User: What surface does this nanobody cover on its target, the UPF0102 protein Dform_00988?

Target: MNKQQTGRLAEVIAREYLEKEGFRIKTTNWRCRESEIDIIAEQNGETVFVEVRAKSSAEFGSPAESVTRCKQEKLIAAAERYVSESADPAMLWRIDFIGIEFTASGPRLDHIPNAVDAIE

Starting nanobody: EVQLVESGGGLVQPGRSLTLSCAASGFTFSLYTMGWYRQAPGKQRELVAAIRDDATRYADSVKGRFTISRDNAKNSIYLQMNSLRPEDTALYYCAAQRRRPPFIYWGQGTQVTVSS

In silico complex, binder last:
């Protein structure tokens, strides 16, 4: 499976997982000048910005280990842009990571809530 | 250390009023979005009200009955709950959202029980 196919499949799997877990999908592949957000969802009044990362089983590290400070900063900026453009400025929101590892026995999913650390 | 301490919960009769308080410490209070969530038995936690600066947000089920307010000098938020109904029975949580990085801190909750 090529990289583009892997990424698209991972986003489908993540979306299905989120729906099964009670999230309502608001938008996918939302773009702004700063960056792109893979999935924007809502759960129980909270807006959740989701970054989806896919890896084959041959790749080193977990999804959380592959996220650089630069990438985290871009995700935060994109989320803040979305919030500033909304009609709901008192919106509560967070950023989650979903990692999907494609193995010989099938995909394995890891959901990391509140995954983005402080940028100092 | 971020701390959120709720108070003011209790047992009240339907139609009565109650005021919840949440005292916050360990962060620059005026920079956070603050909110109240509730969780009834067997249900998921849901937003009740949120406040950032002068902007407020309410769940449809409480609009016109509940009012959120904040006092930056006391590092506190309040929830005035009027015309209470049995379906408002829940554990009420104070929440504080840090924007950089995004994270939501939760209090331990204060119980509100509305029954005759």
């Amino acid at each position: 499976m090529n990289k583009q196919q892997t990424g698209r499949l991972a986003e489908v799997i993540a979306r299905e997982y989120l729906e099964k877990e009670g999230f309502r999908i608001k938008t996918t592949n939302w773009r702004c000048r700063e960056s792109e957000i893979d999935i924007i969802a809502e759960q129980n009044g909270e807006t959740v910005f989701v970054e989806v990362r896919a890896k084959s089983s041959a790749e080193f590290g977990s999804p959380a280990e592959s996220v650089t400070r630069c990438k985290q900063e871009k995700l935060i900026a994109a989320a803040e842009r979305y919030v500033s453009e909304s009609a709901d400025p008192a919106m509560l929101w967070r950023i989650d990571f979903i990692g999907i590892e494609f193995t010989a026995s099938g995909p394995r999913l890891d959901h990391i809530p509140n995954a983005v650390d402080a940028i100092e | 250390e971020v701390q959120l301490v709720e108070s003011g919960g209790g047992l009240v009769q339907p139609g009565r009023s109650l005021t919840l308080s949440c005292a916050a410490s360990g962060f620059t209070f005026s920079l956070y979005t603050m909110g109240w969530y509730r969780q009834a038995p067997g249900k998921q936690r849901e937003l009740v009200a949120a406040i950032r600066d002068d902007a407020t947000r309410y769940a449809d089920s409480v609009k016109g009955r509940f009012t959120i307010s904040r006092d930056n000098a006391k590092n506190s938020i309040y929830l005035q709950m009027n015309s209470l109904r049995p379906e408002d029975t829940a554990l009420y949580y104070c929440a504080a959202q840090r924007r950089r990085p995004p994270f939501i801190y939760w209090g331990q909750g204060t119980q509100v029980t509305v029954s005759s």

Reply: It covers a patch of loops, strands and helix that mixes hydrophobic and acidic side chains. All structures and outcomes here are computed, with no experimental confirmation. Numbering runs sequentially along each chain, without an antibody scheme.

User: For the first round, characterise the effect of F103L on binding.

Reply: Neutral: predicted binding is about the same. Neither phenylalanine nor leucine at this CDR3 position makes steady target contact, so the starting design stays.

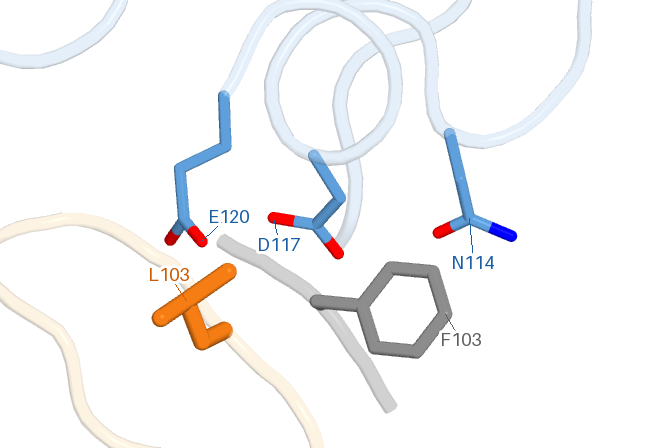
F103L near target Asn114, Asp117 and Glu120, with the old side chain gray, the new one orange and target residues blue. These views use one predicted model apiece and draw its polar contacts as dashes; the text follows the consensus of the predictions, so the two can differ.

User: If I104Y were built, would it beat the best design so far?

Reply: Most likely, yes, by the prediction. In CDR3, Ile104 only grazes target Glu46 and Trp93. Tyrosine, with its ring and hydroxyl, rests against target Leu92 and hydrogen-bonds to Glu46 and the Trp93 backbone. I104Y is carried forward.

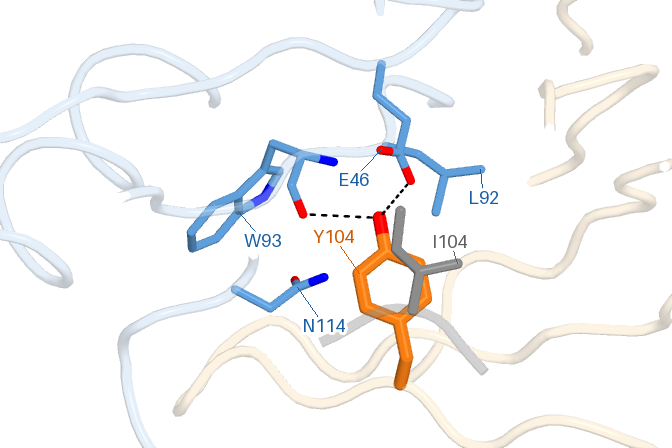
I104Y with target Glu46, Leu92, Trp93 and Asn114.

User: Is P102R predicted to bind more strongly?

Reply: No, it appears to bind more weakly and is dropped. Pro102 in CDR3 lies against target Ile76 and Trp93, while the arginine variant cannot be placed reliably. A long, charged side chain probably suits that hydrophobic spot poorly.

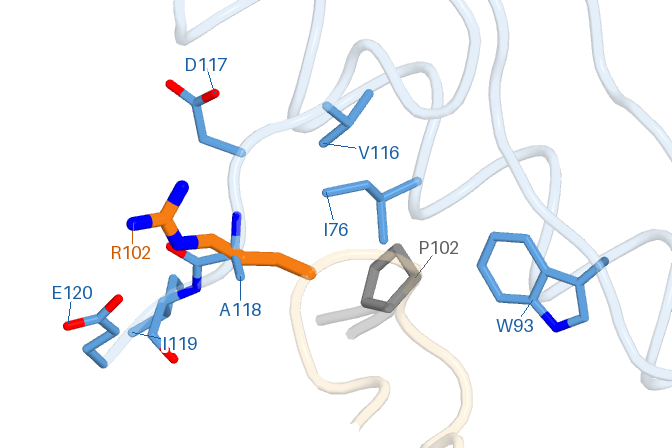
P102R laid onto the earlier pose, near target Ile76, Trp93 and Val116.

User: Give a verdict on T33W/A50Y: tighter, looser or the same?

Reply: Much looser, as modelled, so neither is kept. Thr33 in CDR1 touches target Ala90 and Leu92, and Ala50 in CDR2 meets that same leucine. The variant has no dependable pose. Two large rings may crowd this area, though their effects cannot be separated.

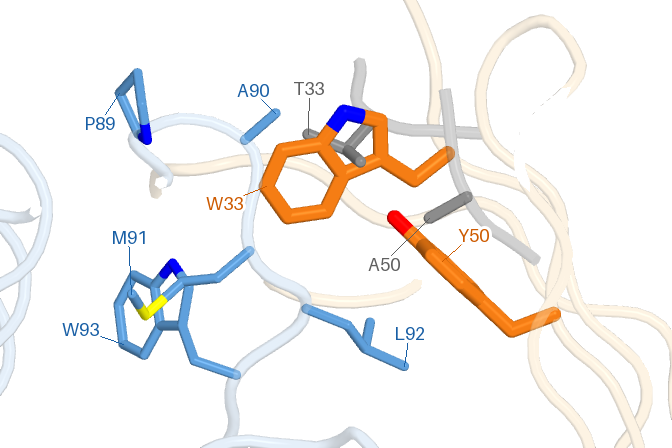
T33W/A50Y with target Pro89 through Trp93.

User: Would T56W help or hurt the interaction?

Reply: It is predicted to hurt, so threonine stays. Thr56 in CDR2 just brushes target Ala90, and the tryptophan variant's placement is uncertain. So slight a contact does not explain the loss.

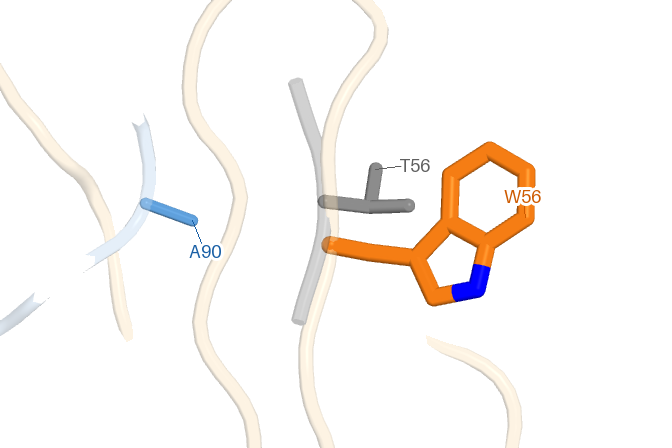
T56W beside target Ala90.

User: How would you characterise A50L?

Reply: Strongly unfavourable: predicted binding suffers badly, and alanine stays. Binder Ala50 fits its methyl group against target Leu92, whereas leucine leaves no convincing arrangement. This single mutation suggests that space is tight even for a hydrophobic replacement.

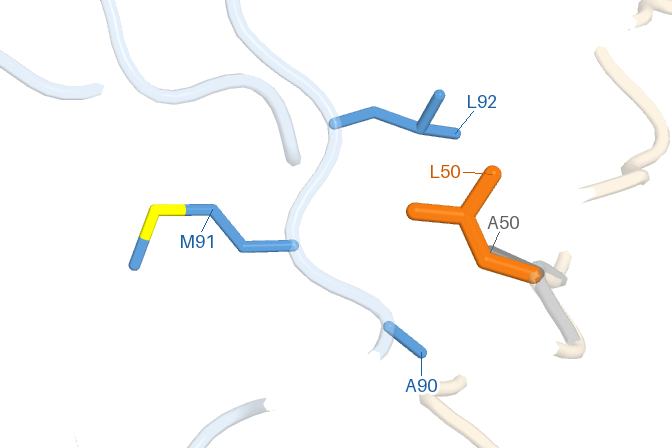
A50L laid onto the earlier pose, with target Ala90, Met91 and Leu92.

User: Would a P102T variant beat the best design so far?

Reply: Probably not; it is expected to fall far short. Binder Pro102's packing with target Ile76 and Trp93 gives way to an unsettled pose. Since compact threonine also loses, proline's ring may matter for holding the loop's shape. Proline stays.

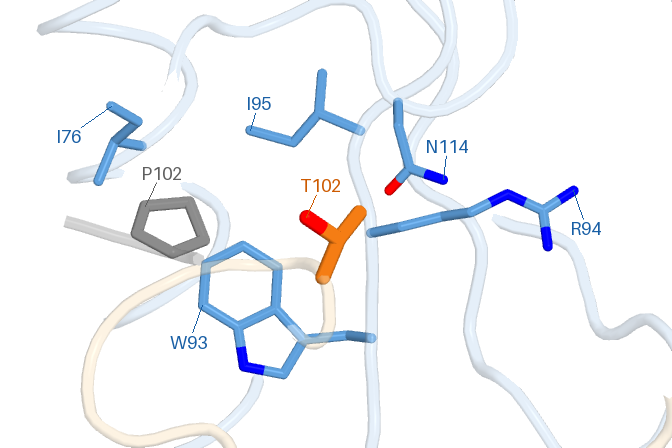
P102T laid onto the earlier pose, near target Ile76, Trp93 and Ile95.

User: Is P101S predicted to bind more strongly?

Reply: Yes, it appears to bind far more strongly and is carried forward. In CDR3, Pro101 skims target Ile76 and Ile119, and serine likewise skims Ile76 and Trp93. More changes elsewhere: binder Arg52 gains a salt bridge to target Glu80, binder Ala50 meets target Ala90, and binder Arg99 loses hydrogen bonds to the target backbone. A more flexible loop may let the nanobody settle differently.

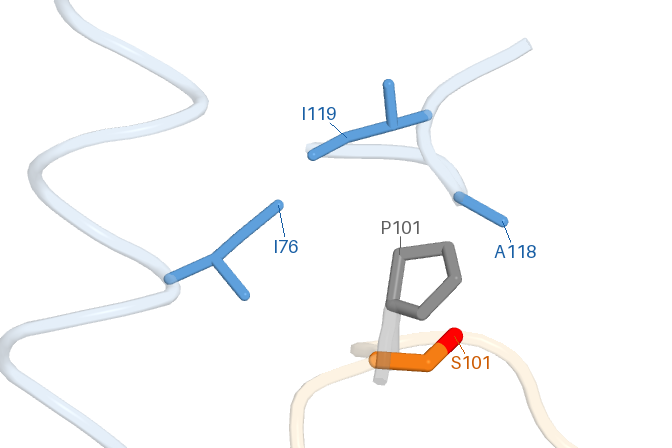
P101S with target Ile76, Ala118 and Ile119.

User: Tighter, looser or the same for Q97H/Y104T?

Reply: Far looser in the prediction, so both are discarded. Gln97 and Tyr104 in CDR3 each contact target Leu92 and Trp93 and hydrogen-bond to the latter's backbone. The variant has no trustworthy pose. The replacements may not reach that backbone, but neither can be blamed alone.

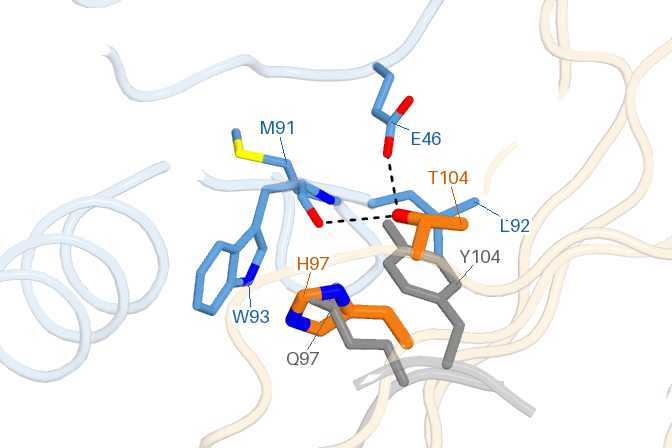
Q97H/Y104T with target Glu46, Met91, Leu92 and Trp93.

User: Would F103L/Y104I help or hurt?

Reply: It is predicted to help, and both are carried forward. Binder Leu103 lies against target Ala118, as Phe103 does by this stage. Binder Ile104 gives up tyrosine's packing and backbone hydrogen bond, only grazing target Glu46, Leu92 and Trp93. These contacts do not explain the gain. With F103L neutral and tyrosine favoured earlier, the loop's preferences may have shifted with Ser101.

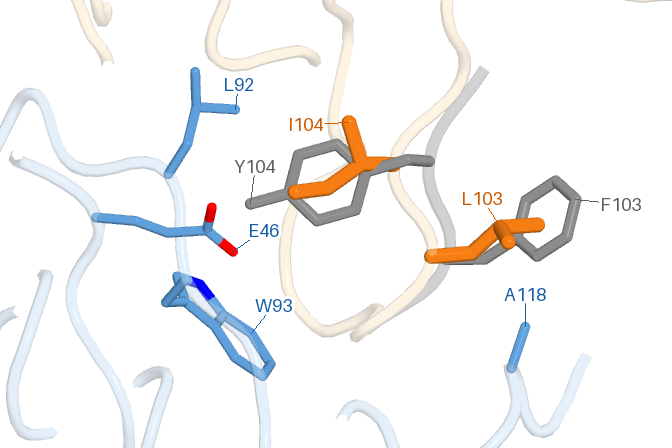
F103L/Y104I with target Glu46, Leu92, Trp93 and Ala118.

User: Characterise the effect of R52F.

Reply: Very unfavourable: computed binding drops sharply, so arginine stays. Arg52 in CDR2 forms a salt bridge with target Glu80 and lies along Val83, Pro89 and Ala90. Phenylalanine keeps the last two contacts but cannot pair with the acid, which probably accounts for much of the loss.

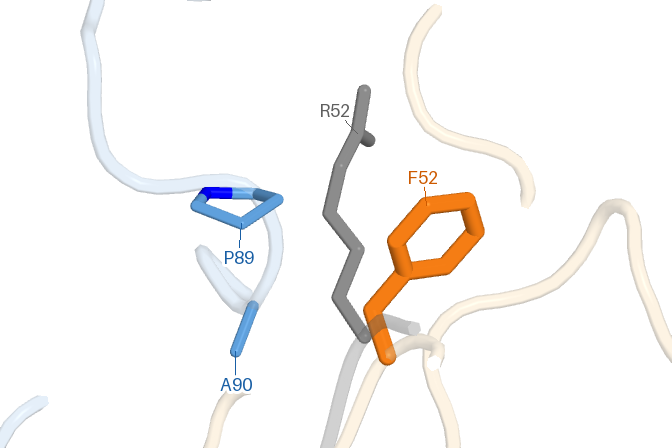
R52F near target Pro89 and Ala90, with the old binder laid onto the new pose.

User: If R52F/L103I were built, would it come out ahead?

Reply: Probably not; it is predicted to fall far behind and is set aside. Binder Phe52 again lacks the bridge to target Glu80, and binder Ile103 loses hold of target Ala118. Framework Gln44 and Leu47 also lose hydrogen bonds to target Asn44, though framework Glu46 gains one. R52F is damaging alone, so this round says little about L103I.

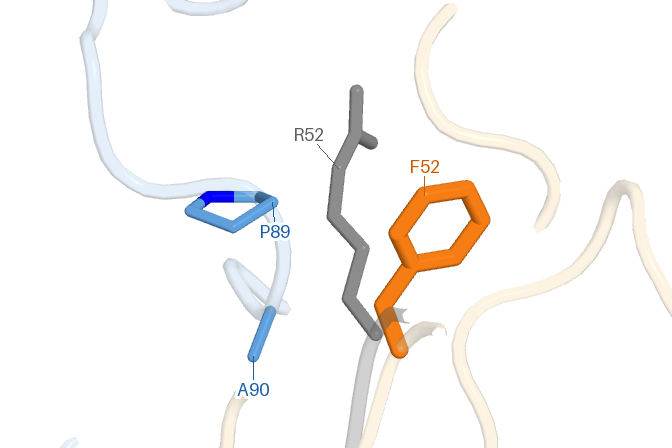
R52F beside target Pro89 and Ala90, with the old binder overlaid on the new pose.

User: Is A55M predicted to strengthen binding?

Reply: No, it appears comparable, and alanine stays. Both side chains at this CDR2 position touch target Pro89, and methionine's extra length finds no new partner.

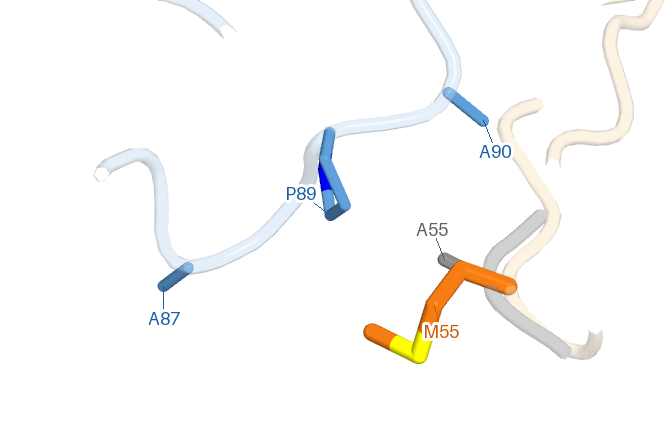
A55M with target Ala87, Pro89 and Ala90.

User: What is the verdict on A50P/R57K?

Reply: About the same modelled binding, so neither is adopted. Binder Pro50 keeps alanine's contact with target Ala90 and adds Leu92. Arg57 in CDR2 forms a salt bridge with target Asp88 and hydrogen-bonds to the Asp88 and Ala90 backbones, while lysine pairs with target Glu42 instead. Each also sits near a positive target residue. Gains and losses may cancel.

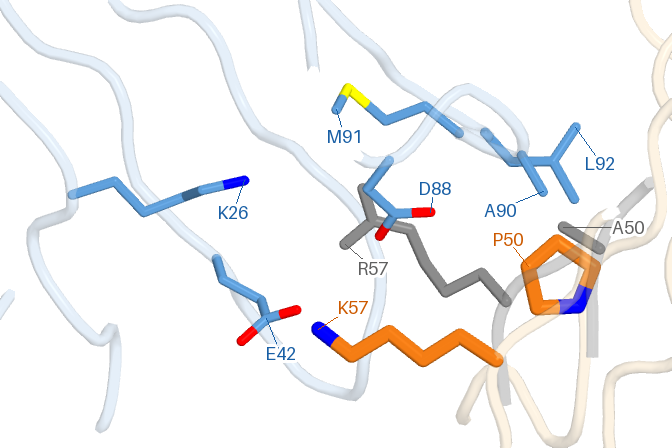
A50P/R57K with target Lys26, Glu42, Asp88, Ala90 and Leu92.

User: Would I51V/L103I help or hurt?

Reply: Neither, really, according to the prediction. In CDR2, Val51 only brushes target Ala90, as isoleucine does. Binder Ile103 keeps target Ala118 and adds Asp117, while framework Tyr37 loses its hydrogen bond to target Glu46. These conservative mutations seem tolerated together, but are not carried forward.

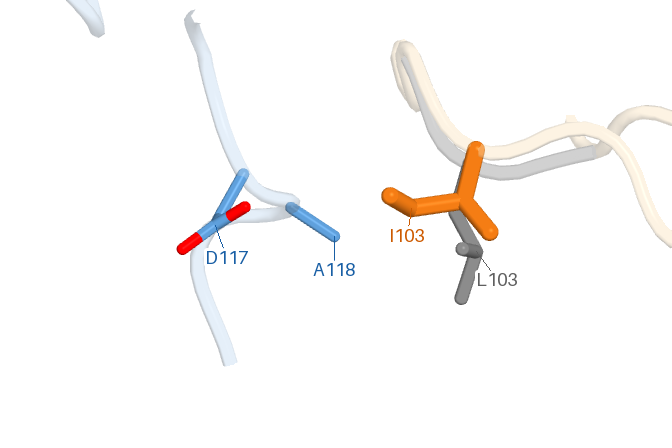
L103I with target Asp117 and Ala118.

User: What effect does R57Y have on binding?

Reply: Neutral: predicted binding is essentially unaltered, and arginine stays. Binder Tyr57 trades arginine's salt bridge and backbone hydrogen bonds for packing against target Ala90 and Met91, while framework Leu47 gains target Met91 and Leu92. Added hydrophobic contact, and removing a positive charge near target Lys26, may compensate.

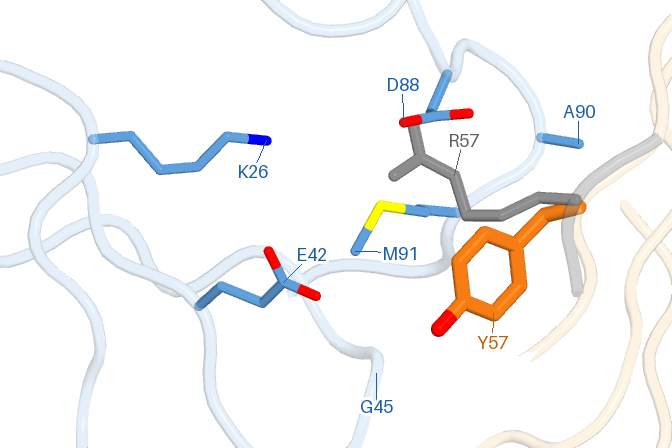
R57Y with target Lys26, Asp88, Ala90 and Met91.

User: Would A50S/I104N beat the best design so far?

Reply: Probably not; it is expected to fall short and is dropped. Binder Ser50 replaces packing against target Ala90 with a hydrogen bond to its backbone, and touches Leu92. Binder Asn104 leaves the vicinity of target Leu92 and Trp93 to graze Ala118. Binder Arg57 loses its hydrogen bonds to the target backbone. Either polar replacement could be responsible.

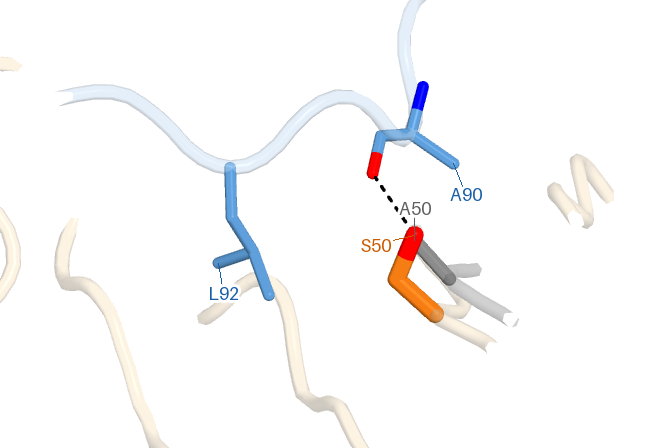
A50S with target Ala90 and Leu92.

User: Is Q97G/P102T predicted to bind more strongly?

Reply: No, it appears far weaker and is not kept. Binder Gln97 touches target Leu92 and bonds to the Trp93 backbone, while binder Pro102 now nestles among target Ile76, Trp93, Val116, Asp117 and Ala118. The variant cannot be placed with confidence. P102T is costly alone in an earlier round, so glycine's share is unclear.

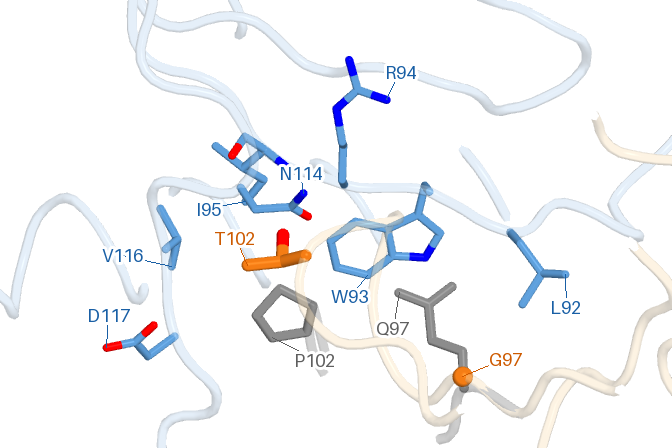
Q97G/P102T laid onto the earlier pose, near target Leu92, Trp93, Val116 and Asp117.

User: Which design ranks best overall?

Reply: The one differing from the start by P101S/F103L, with binder position 104 back at isoleucine. Its predicted binding is far better than the start's, and its modelled interface is confident.

Final nanobody: EVQLVESGGGLVQPGRSLTLSCAASGFTFSLYTMGWYRQAPGKQRELVAAIRDDATRYADSVKGRFTISRDNAKNSIYLQMNSLRPEDTALYYCAAQRRRSPLIYWGQGTQVTVSS

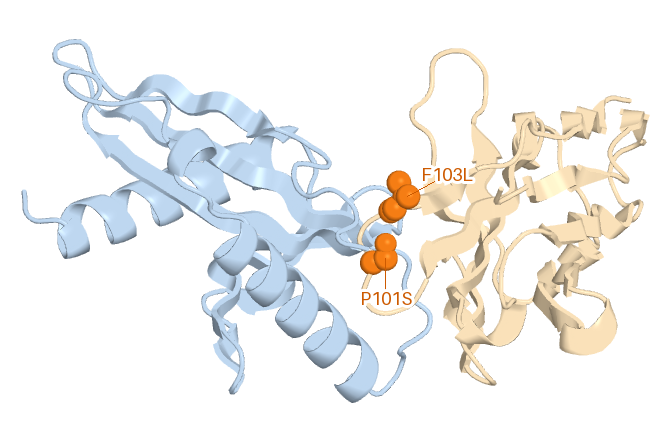
The whole final complex, with the target pale blue, the binder pale orange and side chains that differ from the start as orange spheres.

User: What does this target want from a binder?

Reply: The predictions favour arginine at binder position 52, paired with target Glu80, and proline at 102, against target Ile76 and Trp93. Next door at 101, they prefer serine to proline. Binder Gln97 bonds to the target's Trp93 backbone, and binder Thr33 and Tyr37 cover target Leu92, though no mutation isolates these three. Framework Gln44 and Leu47 hold target Asn44.

A compact side chain is favoured at binder position 50, and leucine or isoleucine suits 103, beside target Ala118. The choice between isoleucine and tyrosine at binder position 104 seems to depend on its neighbours, while 55 and 57 allow some variety. The predictions argue against bulk at binder positions 50 and 56, replacing Pro102, and giving up Arg52's salt bridge.